The target is the phage baseplate upper protein from a Pseudomonadota bacterium; the sequence shown may be a single domain of it.

Target sequence: MAMRKDNTIEYVEGDIPDPLRGEYRDKDGKVIDITGFTITLHIGYEGIPLVKTATITDGVNGIFEFAWEPGDIMAGDYEAEVQIMNASGRPLTYPASAGEFYFKIREAIA

Starting design, an antibody Fv whose heavy and light chains are marked H: and L:, each numbered sequentially: VH: EVQLQQSGTVLARPGASVKMSCEASGYINSKSYIHWVKQRPGQGLEWIGAINFMKGKTSYIQKFKGKAKLTAVTSTTSVYMELSSLTNEDSAVYYCTLTKWTPDENYWGQGTLVTVSA VL: EIVLTQSPVTLSVTPGDSVSLSCRASRDIEILLHWFQQTSHESPRLLIKYASSSMSGIPSRFSGSGSGTDFTLSINSVETEDFGMYFCQQIYSKVRTFGGGTKLEIK

The two are predicted to dock like this:
């Protein structure tokens, strides 16, 4: 479980950043096969959360990513959370979620 | 576990305003959102908007902007919806429903009947 | 705003029949679609999250499928308790919307 170390992602509003890459590993650092998993990112925008679905780019090696669309990146400081469900739609016993992290998104410089 | 208790039936005249409540019991956090849903008799569900309990920020579908106003009171874990300029089209059951970021929980209130008649 | 079109509007069936309910989105919404059931005189309940993931306690005869713009709720061997309204909801947009609903009724 990744706790709150350097889990802050910084963007500029209006950018379309490179996809946000993630890896899913067990407690010993071994990759987990995530083929067929459903992985979602929830960003706590103030009115209602933004939800993004991951693309599994290398399932056998536990690699996934979130692609951004125009308008996804909004100025402000927001909590975020990744949820991981196995192929049957059940949360994994270890872990049930990837943990919390933060987005710091600055306004664009004119 | 969360339970949502809504306020009672409202009888109103056209042009009036009504304010109804949705009180949550149980665990509420910064990831908890109350949504409001309209259902006219024999018709489908219409999403009105949502409010974050702790932050008080709102989102509305365009049809209800200026028509509905959501507010939250964190001390009582309650959300209020005010509907203004009532017409017969506003006669409906209004549900509140709570969601969190993790979709393992979805709670609904029992609904509030609003009847608008001359 | 994203429009969800449910079809058919009404399904009349006999208990034991298997049925499929359709929800079509006006744009690609990935898998960000939920299915709700509303039986008579009660509040809706969430059956299926993210197009295909059943909520805890939902009978196995209910299943969801689809992605992008076309989604299906399947009920294998309808039981008398299943009659009522079924709604899809998208959560792709910050402004949620529901489909118009499908009424499942006894023939």
């Amino acid at each position: 479980m990744a706790m709150r170390k350097d889990n802050t992602i910084e963007y500029v509003e209006g950018d379309i950043p490179d996809p946000l890459r993630g890896e899913y590993r067990d407690k010993d650092g071994k990759v987990i096969d995530i083929t067929g998993f459903t992985i979602t990112l929830h960003i706590g925008y103030e009115g209602i959360p933004l939800v993004k679905t991951a693309t599994i780019t290398d399932g056998v090696n536990g690699i996934f990513e979130f692609a951004w669309e125009p308008g996804d990146i909004m100025a402000g400081d927001y909590e975020a959370e990744v949820q991981i469900m196995n192929a049957s739609g059940r949360p994994l016993t270890y872990p049930a979620s990837a943990g919390e992290f933060y987005f710091k998104i600055r306004e664009a410089i004119a | 576990e969360v339970q949502l208790q809504q306020s009672g039936t409202v009888l109103a005249r056209p042009g009036a305003s009504v304010k109804m409540s949705c009180e949550a019991s149980g665990y509420i956090n910064s990831k908890s959102y109350i949504h409001w849903v309209k259902q006219r008799p024999g018709q489908g569900l219409e999403w009105i908007g949502a409010i974050n309990f702790m932050k008080g920020k709102t989102s509305y579908i365009q049809k209800f902007k200026g028509k509905a106003k959501l507010t939250a009171v964190t001390s009582t874990t309650s959300v209020y919806m005010e509907l203004s300029s009532l017409t017969n089209e506003d006669s409906a059951v209004y549900y509140c429903t709570l969601t969190k970021w993790t979709p393992d929980e979805n709670y609904w209130g029992q609904g509030t009947l609003v009847t608008v008649s001359a | 705003e994203i429009v969800l079109t449910q079809s058919p509007v009404t399904l009349s069936v006999t208990p034991g029949d298997s049925v499929s309910l359709s929800c079509r989105a006006s744009r690609d919404i990935e898998i960000l679609l939920h299915w709700f059931q509303q039986t008579s005189h009660e509040s809706p309940r969430l059956l299926i999250k993210y197009a295909s993931s059943s909520m805890s306690g939902i009978p196995s005869r209910f299943s969801g499928s689809g992605s992008g713009t076309d989604f299906t709720l399947s009920i294998n061997s309808v039981e008398t308790e299943d009659f009522g309204m079924y709604f899809c909801q998208q959560i792709y947009s910050k402004v949620r919307t529901f489909g118009g609903g499908t009424k499942l009724e006894i023939k």

Every structure and every verdict on binding here was computed; none was measured at the bench.

## Trial 1: H:Tyr33, L:Glu30, L:Leu32, L:Tyr50

This trial combined four substitutions in the starting design: H:tyrosine 33 to tryptophan, L:glutamate 30 to aspartate, L:leucine 32 to phenylalanine and L:tyrosine 50 to arginine. H:Tyr33, in CDR-H1, packed against the target's Gly47, Ile48 and Pro49. In CDR-L1, L:Glu30 hydrogen-bonded to Thr53 while sitting near the like-charged Glu69, and L:Leu32 packed on Val51. L:Tyr50, in CDR-L2, lay against Thr40 and Met85.

For the four-substitution variant, we'd expect binding to be far weaker than the starting design's, so the start remained the incumbent. The model did not settle on a trustworthy pose, so there were no new contacts to read. The arginine may have contributed, since it put a charge where an aromatic ring had rested on a methionine, but the four changes cannot be separated.

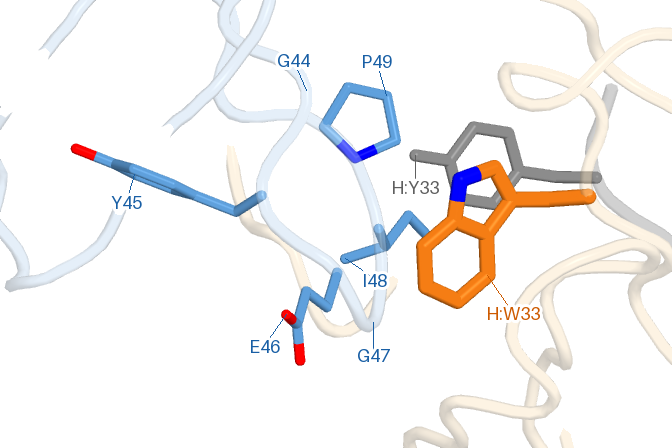
Close-up of H:tyrosine 33 to tryptophan, laid onto the earlier design's pose, with the old side chain gray, the new one orange and the target's residues Gly44 to Pro49 blue. Here and below, any dashes link polar atoms that lie close in one sampled model; some don't hold up in repeat predictions, and the text doesn't count them.

## Trial 2: L:Lys94

Here a single substitution was made in CDR-L3, L:lysine 94 to arginine. The lysine packed on the target's Tyr45 and made no other listed contact.

For the L:lysine 94 to arginine variant, the predicted change in affinity was a gain, and it became the incumbent. The arginine still packed on Tyr45 but also reached Ile48, Pro49, Leu50 and Met74, and its side chain hydrogen-bonded to the backbone of Glu46 and Ile48. Both residues are positively charged, so charge alone probably does not explain the gain. Arginine's larger, flatter head group, with more hydrogen-bonding capacity, likely does.

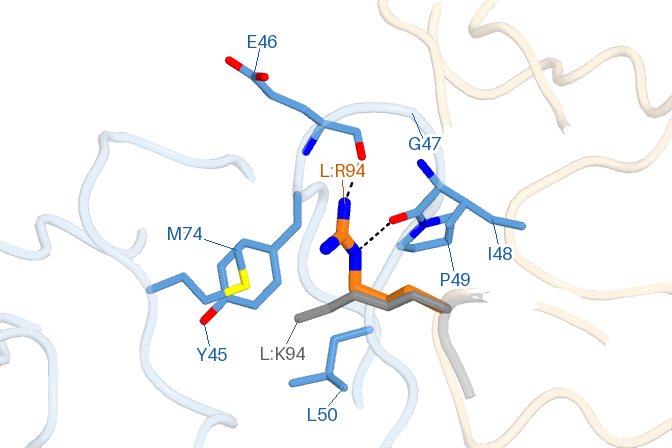
Close-up of L:lysine 94 to arginine, with the target's Tyr45, Glu46, Gly47, Ile48, Pro49, Leu50 and Met74.

## Trial 3: H:Asn52, H:Trp101, L:Ser53

Three substitutions went in together: H:asparagine 52 to glutamine in CDR-H2, H:tryptophan 101 to leucine in CDR-H3 and L:serine 53 to phenylalanine in CDR-L2. H:Asn52 only grazed the target's Gly47. H:Trp101 packed broadly, over His42, Gly44, Pro49, Glu79, Ala80 and Glu81. L:Ser53 had slight contact with Met85 and Gly89.

All told, the triple variant was predicted to bind the target more strongly, and all three substitutions were carried forward. H:Gln52 grazed Gly44 through Gly47. H:Leu101 gave up Gly44 and Glu79 but kept the rest, and its backbone hydrogen-bonded to His42. L:Phe53 packed on Thr38, Met85 and Gly89. Elsewhere, H:Tyr33 gained a hydrogen bond to the backbone of Tyr45. The aromatic ring beside Met85 is a plausible source of the gain, though the trial did not isolate it.

## Trial 4: H:Thr102, L:Glu30, L:Leu32

The substitutions were H:threonine 102 to valine in CDR-H3, with L:glutamate 30 to arginine and L:leucine 32 to glycine in CDR-L1. H:Thr102 packed on the target's His42 and Gln83. L:Glu30 hydrogen-bonded to Thr53, again near Glu69, and L:Leu32 packed on Val51 and Thr53.

Modelled in complex with the target, this triple variant was seemingly a weaker binder, and the incumbent stayed. H:Val102 kept its neighbors and added Glu81. L:Arg30 merely brushed Thr53 and Thr55, without the hydrogen bond, and L:Gly32 had no lasting contact. Glycine has no side chain to cover Val51, which may account for part of the loss.

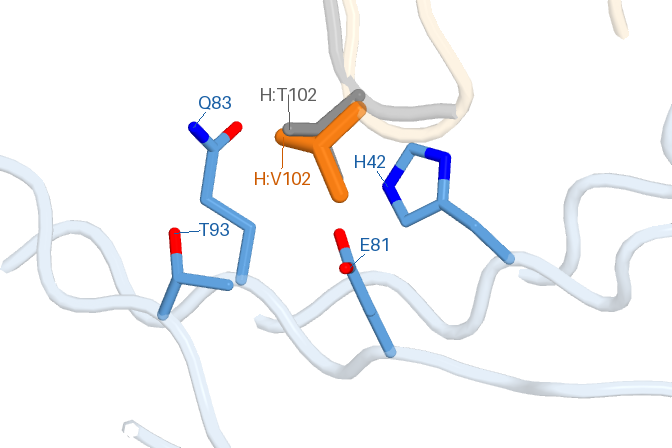
Close-up of H:threonine 102 to valine, with the target's His42, Glu81, Gln83 and Thr93.

## Trial 5: H:Met54

This trial tested H:methionine 54 to lysine, alone, in CDR-H2. The methionine made no lasting contact with the target.

For the H:methionine 54 to lysine variant, we'd expect binding to be on par with the incumbent's, and the incumbent was kept. The lysine made no lasting contact either, which fits a side chain that sits away from the interface.

## Trial 6: L:Val95

The single substitution was L:valine 95 to serine, in CDR-L3 between two arginines that do touch the target. The valine itself had no steady contact.

For the L:valine 95 to serine variant, the predicted affinity was at parity, and the incumbent held its place. The serine also stayed clear of the target. Nearby, L:Arg96 gained a hydrogen bond to the backbone of Pro49, while L:Arg94 lost its packing on Leu50. These small shifts may have offset each other.

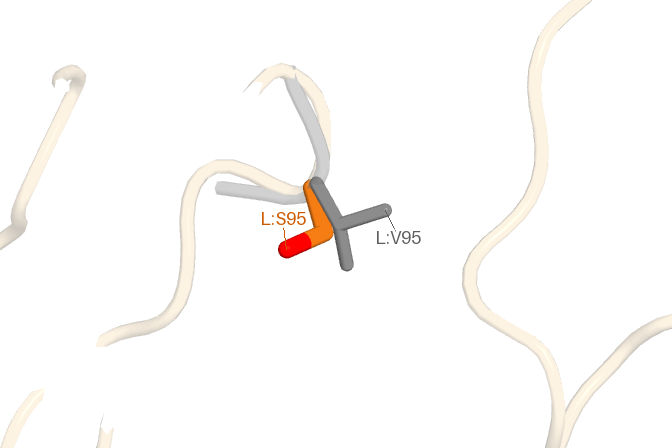
Close-up of L:valine 95 to serine, with no target residue near enough to be drawn.

## Trial 7: H:Lys57

Here H:lysine 57, in CDR-H2, was changed to leucine. The lysine packed against the target's Glu46, an acidic residue.

All told, the H:lysine 57 to leucine variant was predicted to bind the target more weakly, and it was set aside. The leucine still packed on Glu46, so the contact survived in outline. What went missing was the positive charge, and an uncharged side chain is probably a poorer partner for a glutamate.

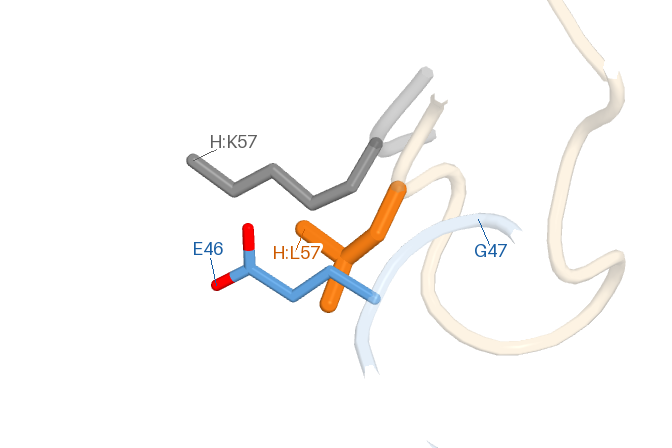
Close-up of H:lysine 57 to leucine, with the target's Glu46 and Gly47.

## Trial 8: H:Lys57, L:Glu30, L:Phe53, L:Arg94

Four substitutions were combined: H:lysine 57 to glutamine, L:glutamate 30 to serine, L:phenylalanine 53 to aspartate and L:arginine 94 to phenylalanine. The old residues packed on the target's Glu46 (H:Lys57), hydrogen-bonded to Thr53 (L:Glu30), covered Thr38, Met85 and Gly89 (L:Phe53), and both packed on and hydrogen-bonded to the loop around Ile48 (L:Arg94).

Modelled in complex with the target, the quadruple variant was seemingly a far weaker binder, and the incumbent remained. H:Gln57 still packed on Glu46, and L:Ser30 kept the bond to Thr53. L:Asp53 held on to Met85 alone. L:Phe94 retained most of the packing but lost Pro49 and both hydrogen bonds to the backbone. Phenylalanine's side chain cannot form such bonds, a likely part of the loss.

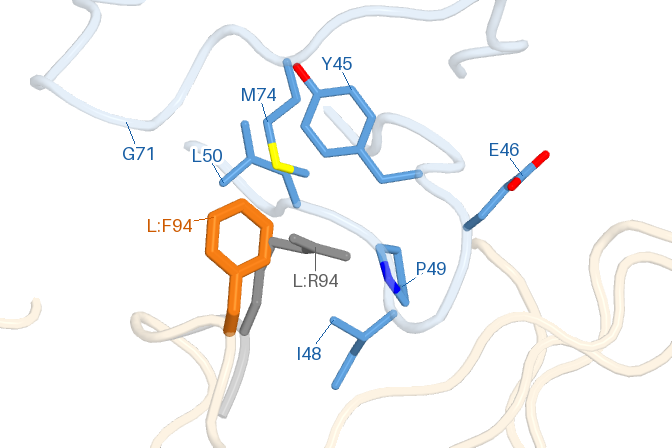
Close-up of L:arginine 94 to phenylalanine, with the target's Tyr45, Glu46, Ile48, Pro49, Leu50, Gly71 and Met74.

## Trial 9: H:Asn29, H:Met54, H:Lys55, L:Met55

The substitutions were H:asparagine 29 to aspartate in CDR-H1, H:methionine 54 to lysine and H:lysine 55 to asparagine in CDR-H2, and L:methionine 55 to glutamate in CDR-L2. Only H:Lys55 came near the target, grazing Asp77.

For this quadruple variant, we'd expect binding to be stronger than the incumbent's, and all four substitutions were carried forward. H:Asn55 now brushed Glu46, and the other three still made no lasting contact. H:Thr102, itself unchanged, gained packing and a side-chain hydrogen bond with Glu81, while L:Tyr50 lost a hydrogen bond to His42. The direct contacts do not explain the gain, and H:Lys54 had made no difference alone.

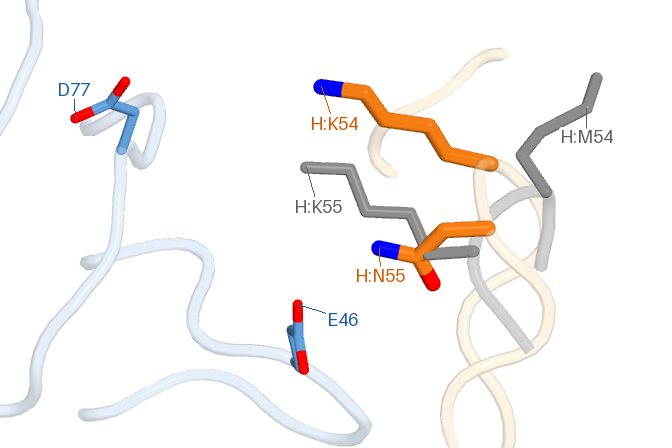
Close-up of H:lysine 55 to asparagine and H:methionine 54 to lysine, with the target's Glu46 and Asp77.

## Trial 10: H:Ile51, H:Thr58, L:Ile31, L:Arg94

This trial joined H:isoleucine 51 to valine and H:threonine 58 to isoleucine, both in CDR-H2, with L:isoleucine 31 to arginine in CDR-L1 and L:arginine 94 to isoleucine in CDR-L3. The two heavy-chain residues just grazed the target's Gly47. L:Ile31 packed on Thr53, and L:Arg94 spanned Tyr45 to Leu50 and Met74, with its two hydrogen bonds to the backbone.

For this variant, the predicted affinity change was a large loss, and the incumbent stood. H:Val51 and H:Ile58 remained at the margin. L:Arg31 traded Thr53 for a hydrogen bond to Thr38. L:Ile94 packed only on Ile48 and Leu50; being shorter and unable to hydrogen-bond through its side chain, it probably cost the design something.

## Trial 11: H:Lys31, H:Tyr33, H:Thr102, L:Glu30

The four substitutions were H:lysine 31 to valine, H:tyrosine 33 to valine, H:threonine 102 to tyrosine and L:glutamate 30 to glutamine. H:Lys31, in CDR-H1, formed a salt bridge with the target's Glu81 and packed on Ala98. H:Tyr33 packed on Gly47, Ile48 and Pro49 and hydrogen-bonded to the backbone of Tyr45. H:Thr102 packed on His42 and bonded to Glu81, and L:Glu30 bonded to Thr53.

All told, the quadruple variant was predicted to bind the target far more weakly, and none of it was kept. H:Val31 lost touch with the target, and H:Val33 only skimmed its old neighbors. H:Tyr102 shifted to Gln83, while L:Gln30 kept its bond to Thr53. Valine can neither pair with a glutamate nor offer an aromatic ring, so both CDR-H1 changes are plausible contributors.

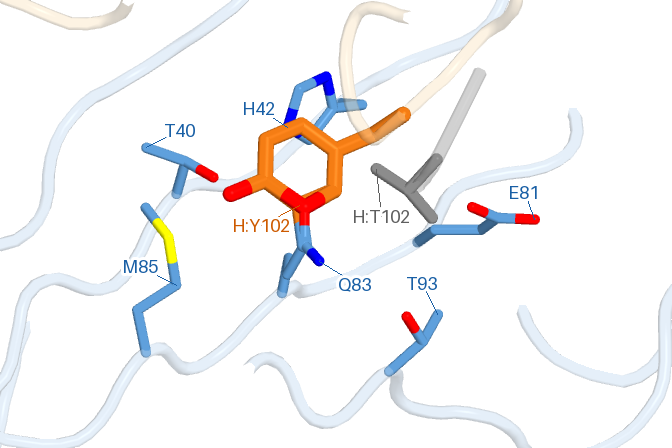
Close-up of H:threonine 102 to tyrosine, with the target's Thr40, His42, Glu81, Gln83, Met85 and Thr93.

## Trial 12: H:Asn55, H:Ser59, L:Tyr50, L:Arg94

Here H:asparagine 55 to aspartate and H:serine 59 to asparagine, in CDR-H2, were joined by L:tyrosine 50 to glutamine and L:arginine 94 to tyrosine. H:Asn55 grazed the target's Glu46, and H:Ser59 packed on Gly47 and Ile48. L:Tyr50 lay on Thr40 and Met85, and L:Arg94 held the loop around Ile48.

Modelled in complex with the target, this variant was seemingly a far weaker binder, leaving the incumbent in place. H:Asp55 lost its slight contact, and H:Asn59 packed as the serine had. L:Gln50 made only glancing contacts. L:Tyr94 kept much of the packing but not Pro49 or the hydrogen bonds to the backbone. Loss of arginine's polar reach may again have mattered, though the trial does not isolate it.

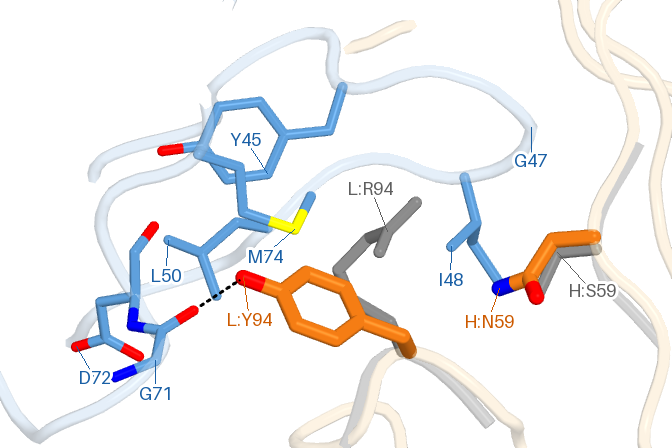
Close-up of L:arginine 94 to tyrosine and H:serine 59 to asparagine, with the target's Tyr45, Gly47, Ile48, Leu50, Gly71, Asp72 and Met74.

## Trial 13: H:Asn55, L:Arg27, L:Leu32, L:Tyr50

The substitutions were H:asparagine 55 to phenylalanine, L:arginine 27 to asparagine, L:leucine 32 to aspartate and L:tyrosine 50 to glycine. H:Asn55 touched the target's Glu46 lightly. In CDR-L1, L:Arg27 formed a salt bridge with Glu69 and L:Leu32 packed on Val51. L:Tyr50 packed on Thr40 and Met85.

For this variant, we'd expect binding to be far weaker than the incumbent's, and the incumbent was retained. No dependable placement emerged, so the new contacts are unknown. Putting a charged aspartate where leucine had met a valine is one likely problem among several.

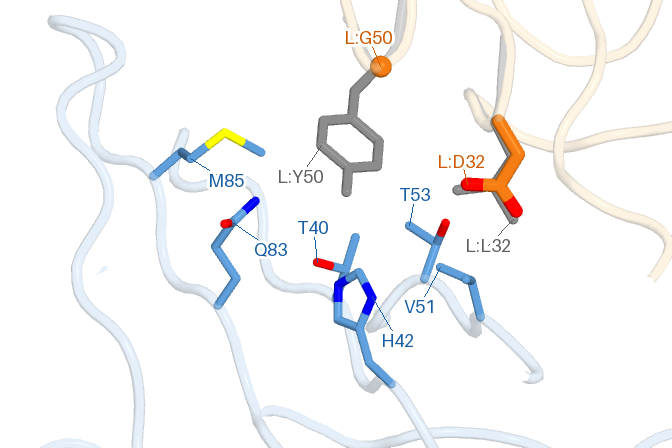
Close-up of L:tyrosine 50 to glycine and L:leucine 32 to aspartate, laid onto the earlier design's pose, with the target's Thr40, His42, Val51, Thr53, Gln83 and Met85.

## Trial 14: H:Lys31, H:Tyr33, H:Thr58, L:Arg96

This trial combined H:lysine 31 to leucine, H:tyrosine 33 to valine, H:threonine 58 to serine and L:arginine 96 to methionine. H:Lys31 held its salt bridge with the target's Glu81, and H:Tyr33 covered Gly47, Ile48 and Pro49. H:Thr58 barely met Gly47, and L:Arg96, in CDR-L3, packed on Ile48.

For this variant, the predicted affinity change was a large loss, and the incumbent was unchanged. H:Leu31 still packed on Glu81 but without a charge to pair with it. H:Val33 kept only Pro49, H:Ser58 lost contact, and L:Met96 packed on Ile48 as before. The missing salt bridge and the smaller side chain at H:33 are the likeliest reasons, taken together.

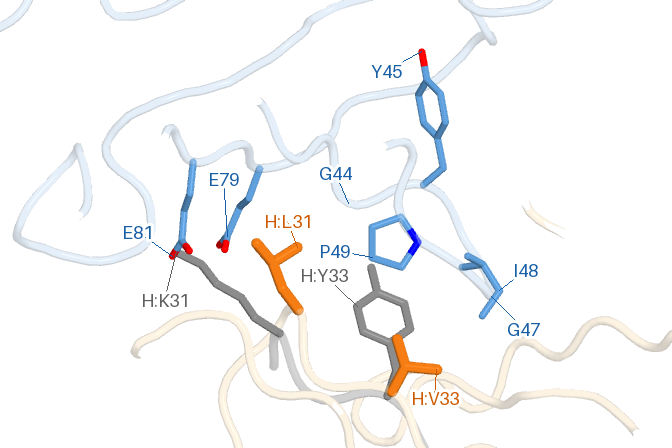
Close-up of H:lysine 31 to leucine and H:tyrosine 33 to valine, with the target's Gly44, Tyr45, Gly47, Ile48, Pro49, Glu79 and Glu81.

## Trial 15: L:Phe53

The lone substitution was L:phenylalanine 53 to arginine, in CDR-L2. The phenylalanine packed on the target's Thr38, Met85 and Gly89.

All told, the L:phenylalanine 53 to arginine variant was predicted to bind the target more weakly, and it was not adopted. The arginine packed on Met85 and hydrogen-bonded to Thr38 and to the backbone of Gly36, Asn86 and Ala87. More hydrogen bonds did not bring a better prediction; perhaps they failed to repay the lost aromatic packing and the cost of stripping water from a charge.

## Trial 16: H:Tyr33, H:Leu101, L:Tyr50, L:Phe53

Four substitutions came together: H:tyrosine 33 to glutamate, H:leucine 101 to alanine, L:tyrosine 50 to phenylalanine and L:phenylalanine 53 to leucine. H:Tyr33 sat over the target's Gly47, Ile48 and Pro49. H:Leu101 packed on His42, Pro49, Ala80 and Glu81, L:Tyr50 on Thr40 and Met85, and L:Phe53 on Thr38, Met85 and Gly89.

Modelled in complex with the target, the quadruple variant was seemingly a far weaker binder, and the incumbent persisted. The prediction gave no binding arrangement worth trusting. A negative charge at H:33, facing a largely nonpolar patch, is a reasonable suspect, but no single change can be blamed.

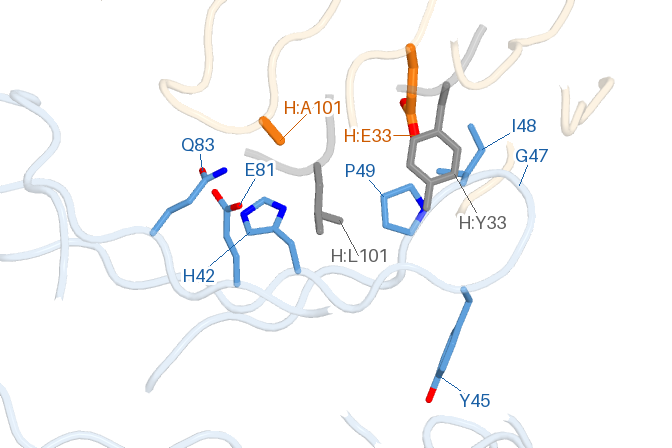
Close-up of H:leucine 101 to alanine and H:tyrosine 33 to glutamate, with the target's His42, Tyr45, Gly47, Ile48, Pro49, Glu81 and Gln83.

## Trial 17: H:Gln52, H:Glu105, L:Phe53, L:Glu55

The substitutions were H:glutamine 52 to asparagine, H:glutamate 105 to aspartate in CDR-H3, L:phenylalanine 53 to serine and L:glutamate 55 to methionine. All but the one at H:105 restored the starting residue. H:Gln52 grazed the target's Gly44 through Gly47, and L:Phe53 packed on Thr38, Met85 and Gly89. The other two made no lasting contact.

For this variant, we'd expect binding to be weaker than the incumbent's, and the incumbent carried on. H:Asn52 brushed only Gly47, and L:Ser53 only Met85 and Gly89. H:Asp105 and L:Met55 stayed away from the target. Serine is too small to replace the ring's packing, which probably accounts for some of the loss.

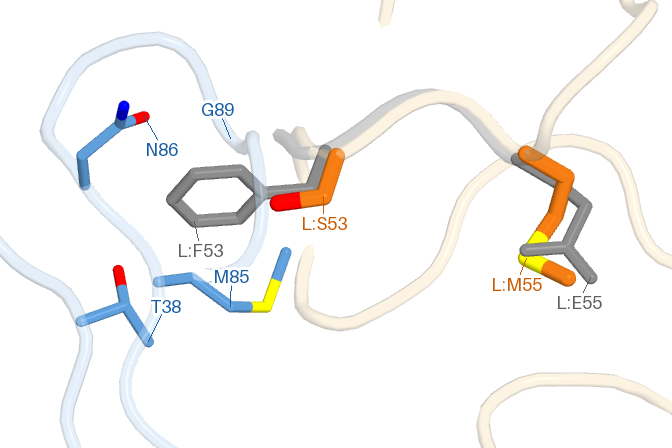
Close-up of L:phenylalanine 53 to serine and L:glutamate 55 to methionine, with the target's Thr38, Met85, Asn86 and Gly89.

## Trial 18: H:Thr102, L:Arg27, L:Tyr50

This trial paired H:threonine 102 to glycine with L:arginine 27 to proline and L:tyrosine 50 to histidine. H:Thr102 packed on the target's His42 and Glu81, and bonded to Glu81 through both backbone and side chain. L:Arg27 formed its salt bridge with Glu69, and L:Tyr50 packed on Thr40 and Met85.

For this variant, the predicted affinity change was a loss, and the incumbent was kept. H:Gly102 retained only the backbone hydrogen bond to Glu81. L:Pro27 made no lasting contact, and L:His50 just grazed Thr40, His42 and Gln83. Proline carries no charge to pair with Glu69, one likely contributor among three.

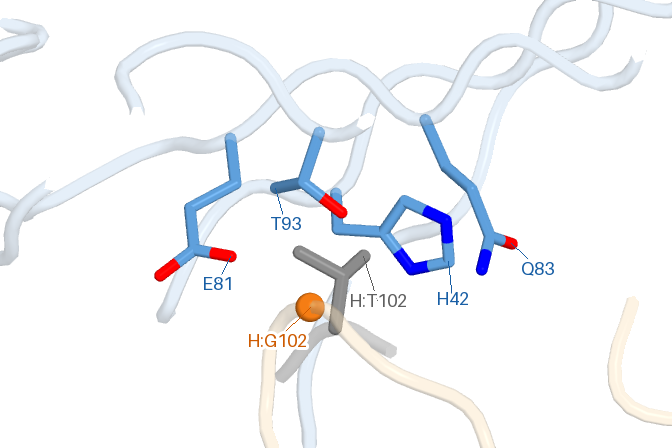
Close-up of H:threonine 102 to glycine, with the target's His42, Glu81, Gln83 and Thr93.

## The final design

The best design overall was the one from trial 9, predicted to bind far more strongly than the start. It carries H:Asp29, H:Gln52, H:Lys54, H:Asn55, H:Leu101, L:Phe53, L:Glu55 and L:Arg94.

Final design: VH: EVQLQQSGTVLARPGASVKMSCEASGYIDSKSYIHWVKQRPGQGLEWIGAIQFKNGKTSYIQKFKGKAKLTAVTSTTSVYMELSSLTNEDSAVYYCTLTKLTPDENYWGQGTLVTVSA VL: EIVLTQSPVTLSVTPGDSVSLSCRASRDIEILLHWFQQTSHESPRLLIKYASFSESGIPSRFSGSGSGTDFTLSINSVETEDFGMYFCQQIYSRVRTFGGGTKLEIK

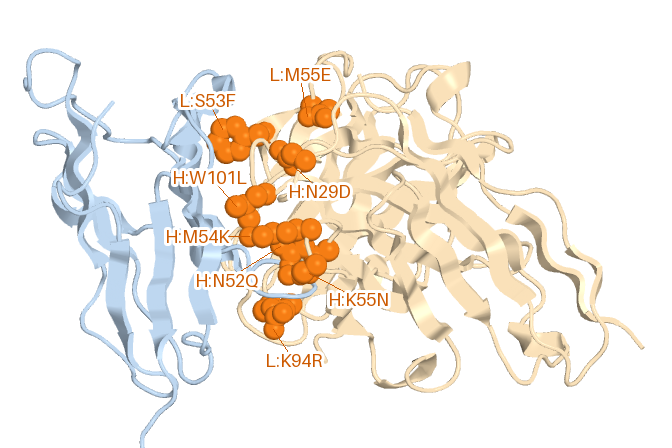
The whole final complex, with the target pale blue, the binder pale orange and the side chains that differ from the start shown as orange spheres.

## What this target wants from a binder

The clearest lessons come from substitutions tried alone. At L:94, the predictions favor arginine, which packs along the target's loop from Tyr45 to Leu50 and hydrogen-bonds to its backbone. Lysine did less well, and phenylalanine, isoleucine and tyrosine appeared only in losing combinations. At L:53, they favor phenylalanine against Thr38, Met85 and Gly89. Arginine lost there by itself, and aspartate, serine and leucine lost in company. At H:57, they favor lysine facing Glu46; leucine lost alone, and glutamine lost within a group.

Other positions rest on combined trials, so the advice is softer. An aromatic tyrosine seems best kept at H:33, over Gly47, Ile48 and Pro49, and at L:50, beside Thr40 and Met85. Positive charges seem worth keeping at H:31, opposite Glu81, and at L:27, opposite Glu69. Leucine suits L:32, next to Val51, and is acceptable at H:101, while threonine at H:102 serves Glu81 well. L:Glu30 bonds to Thr53, yet its closeness to Glu69 leaves its value uncertain.

H:54 and L:95 tolerated change when tested alone, so they are poor places to look for large gains. The thing to avoid, as far as these predictions go, is giving up a positive charge that faces a target glutamate, or an aromatic ring that covers the nonpolar surface, even when the replacement offers new hydrogen bonds.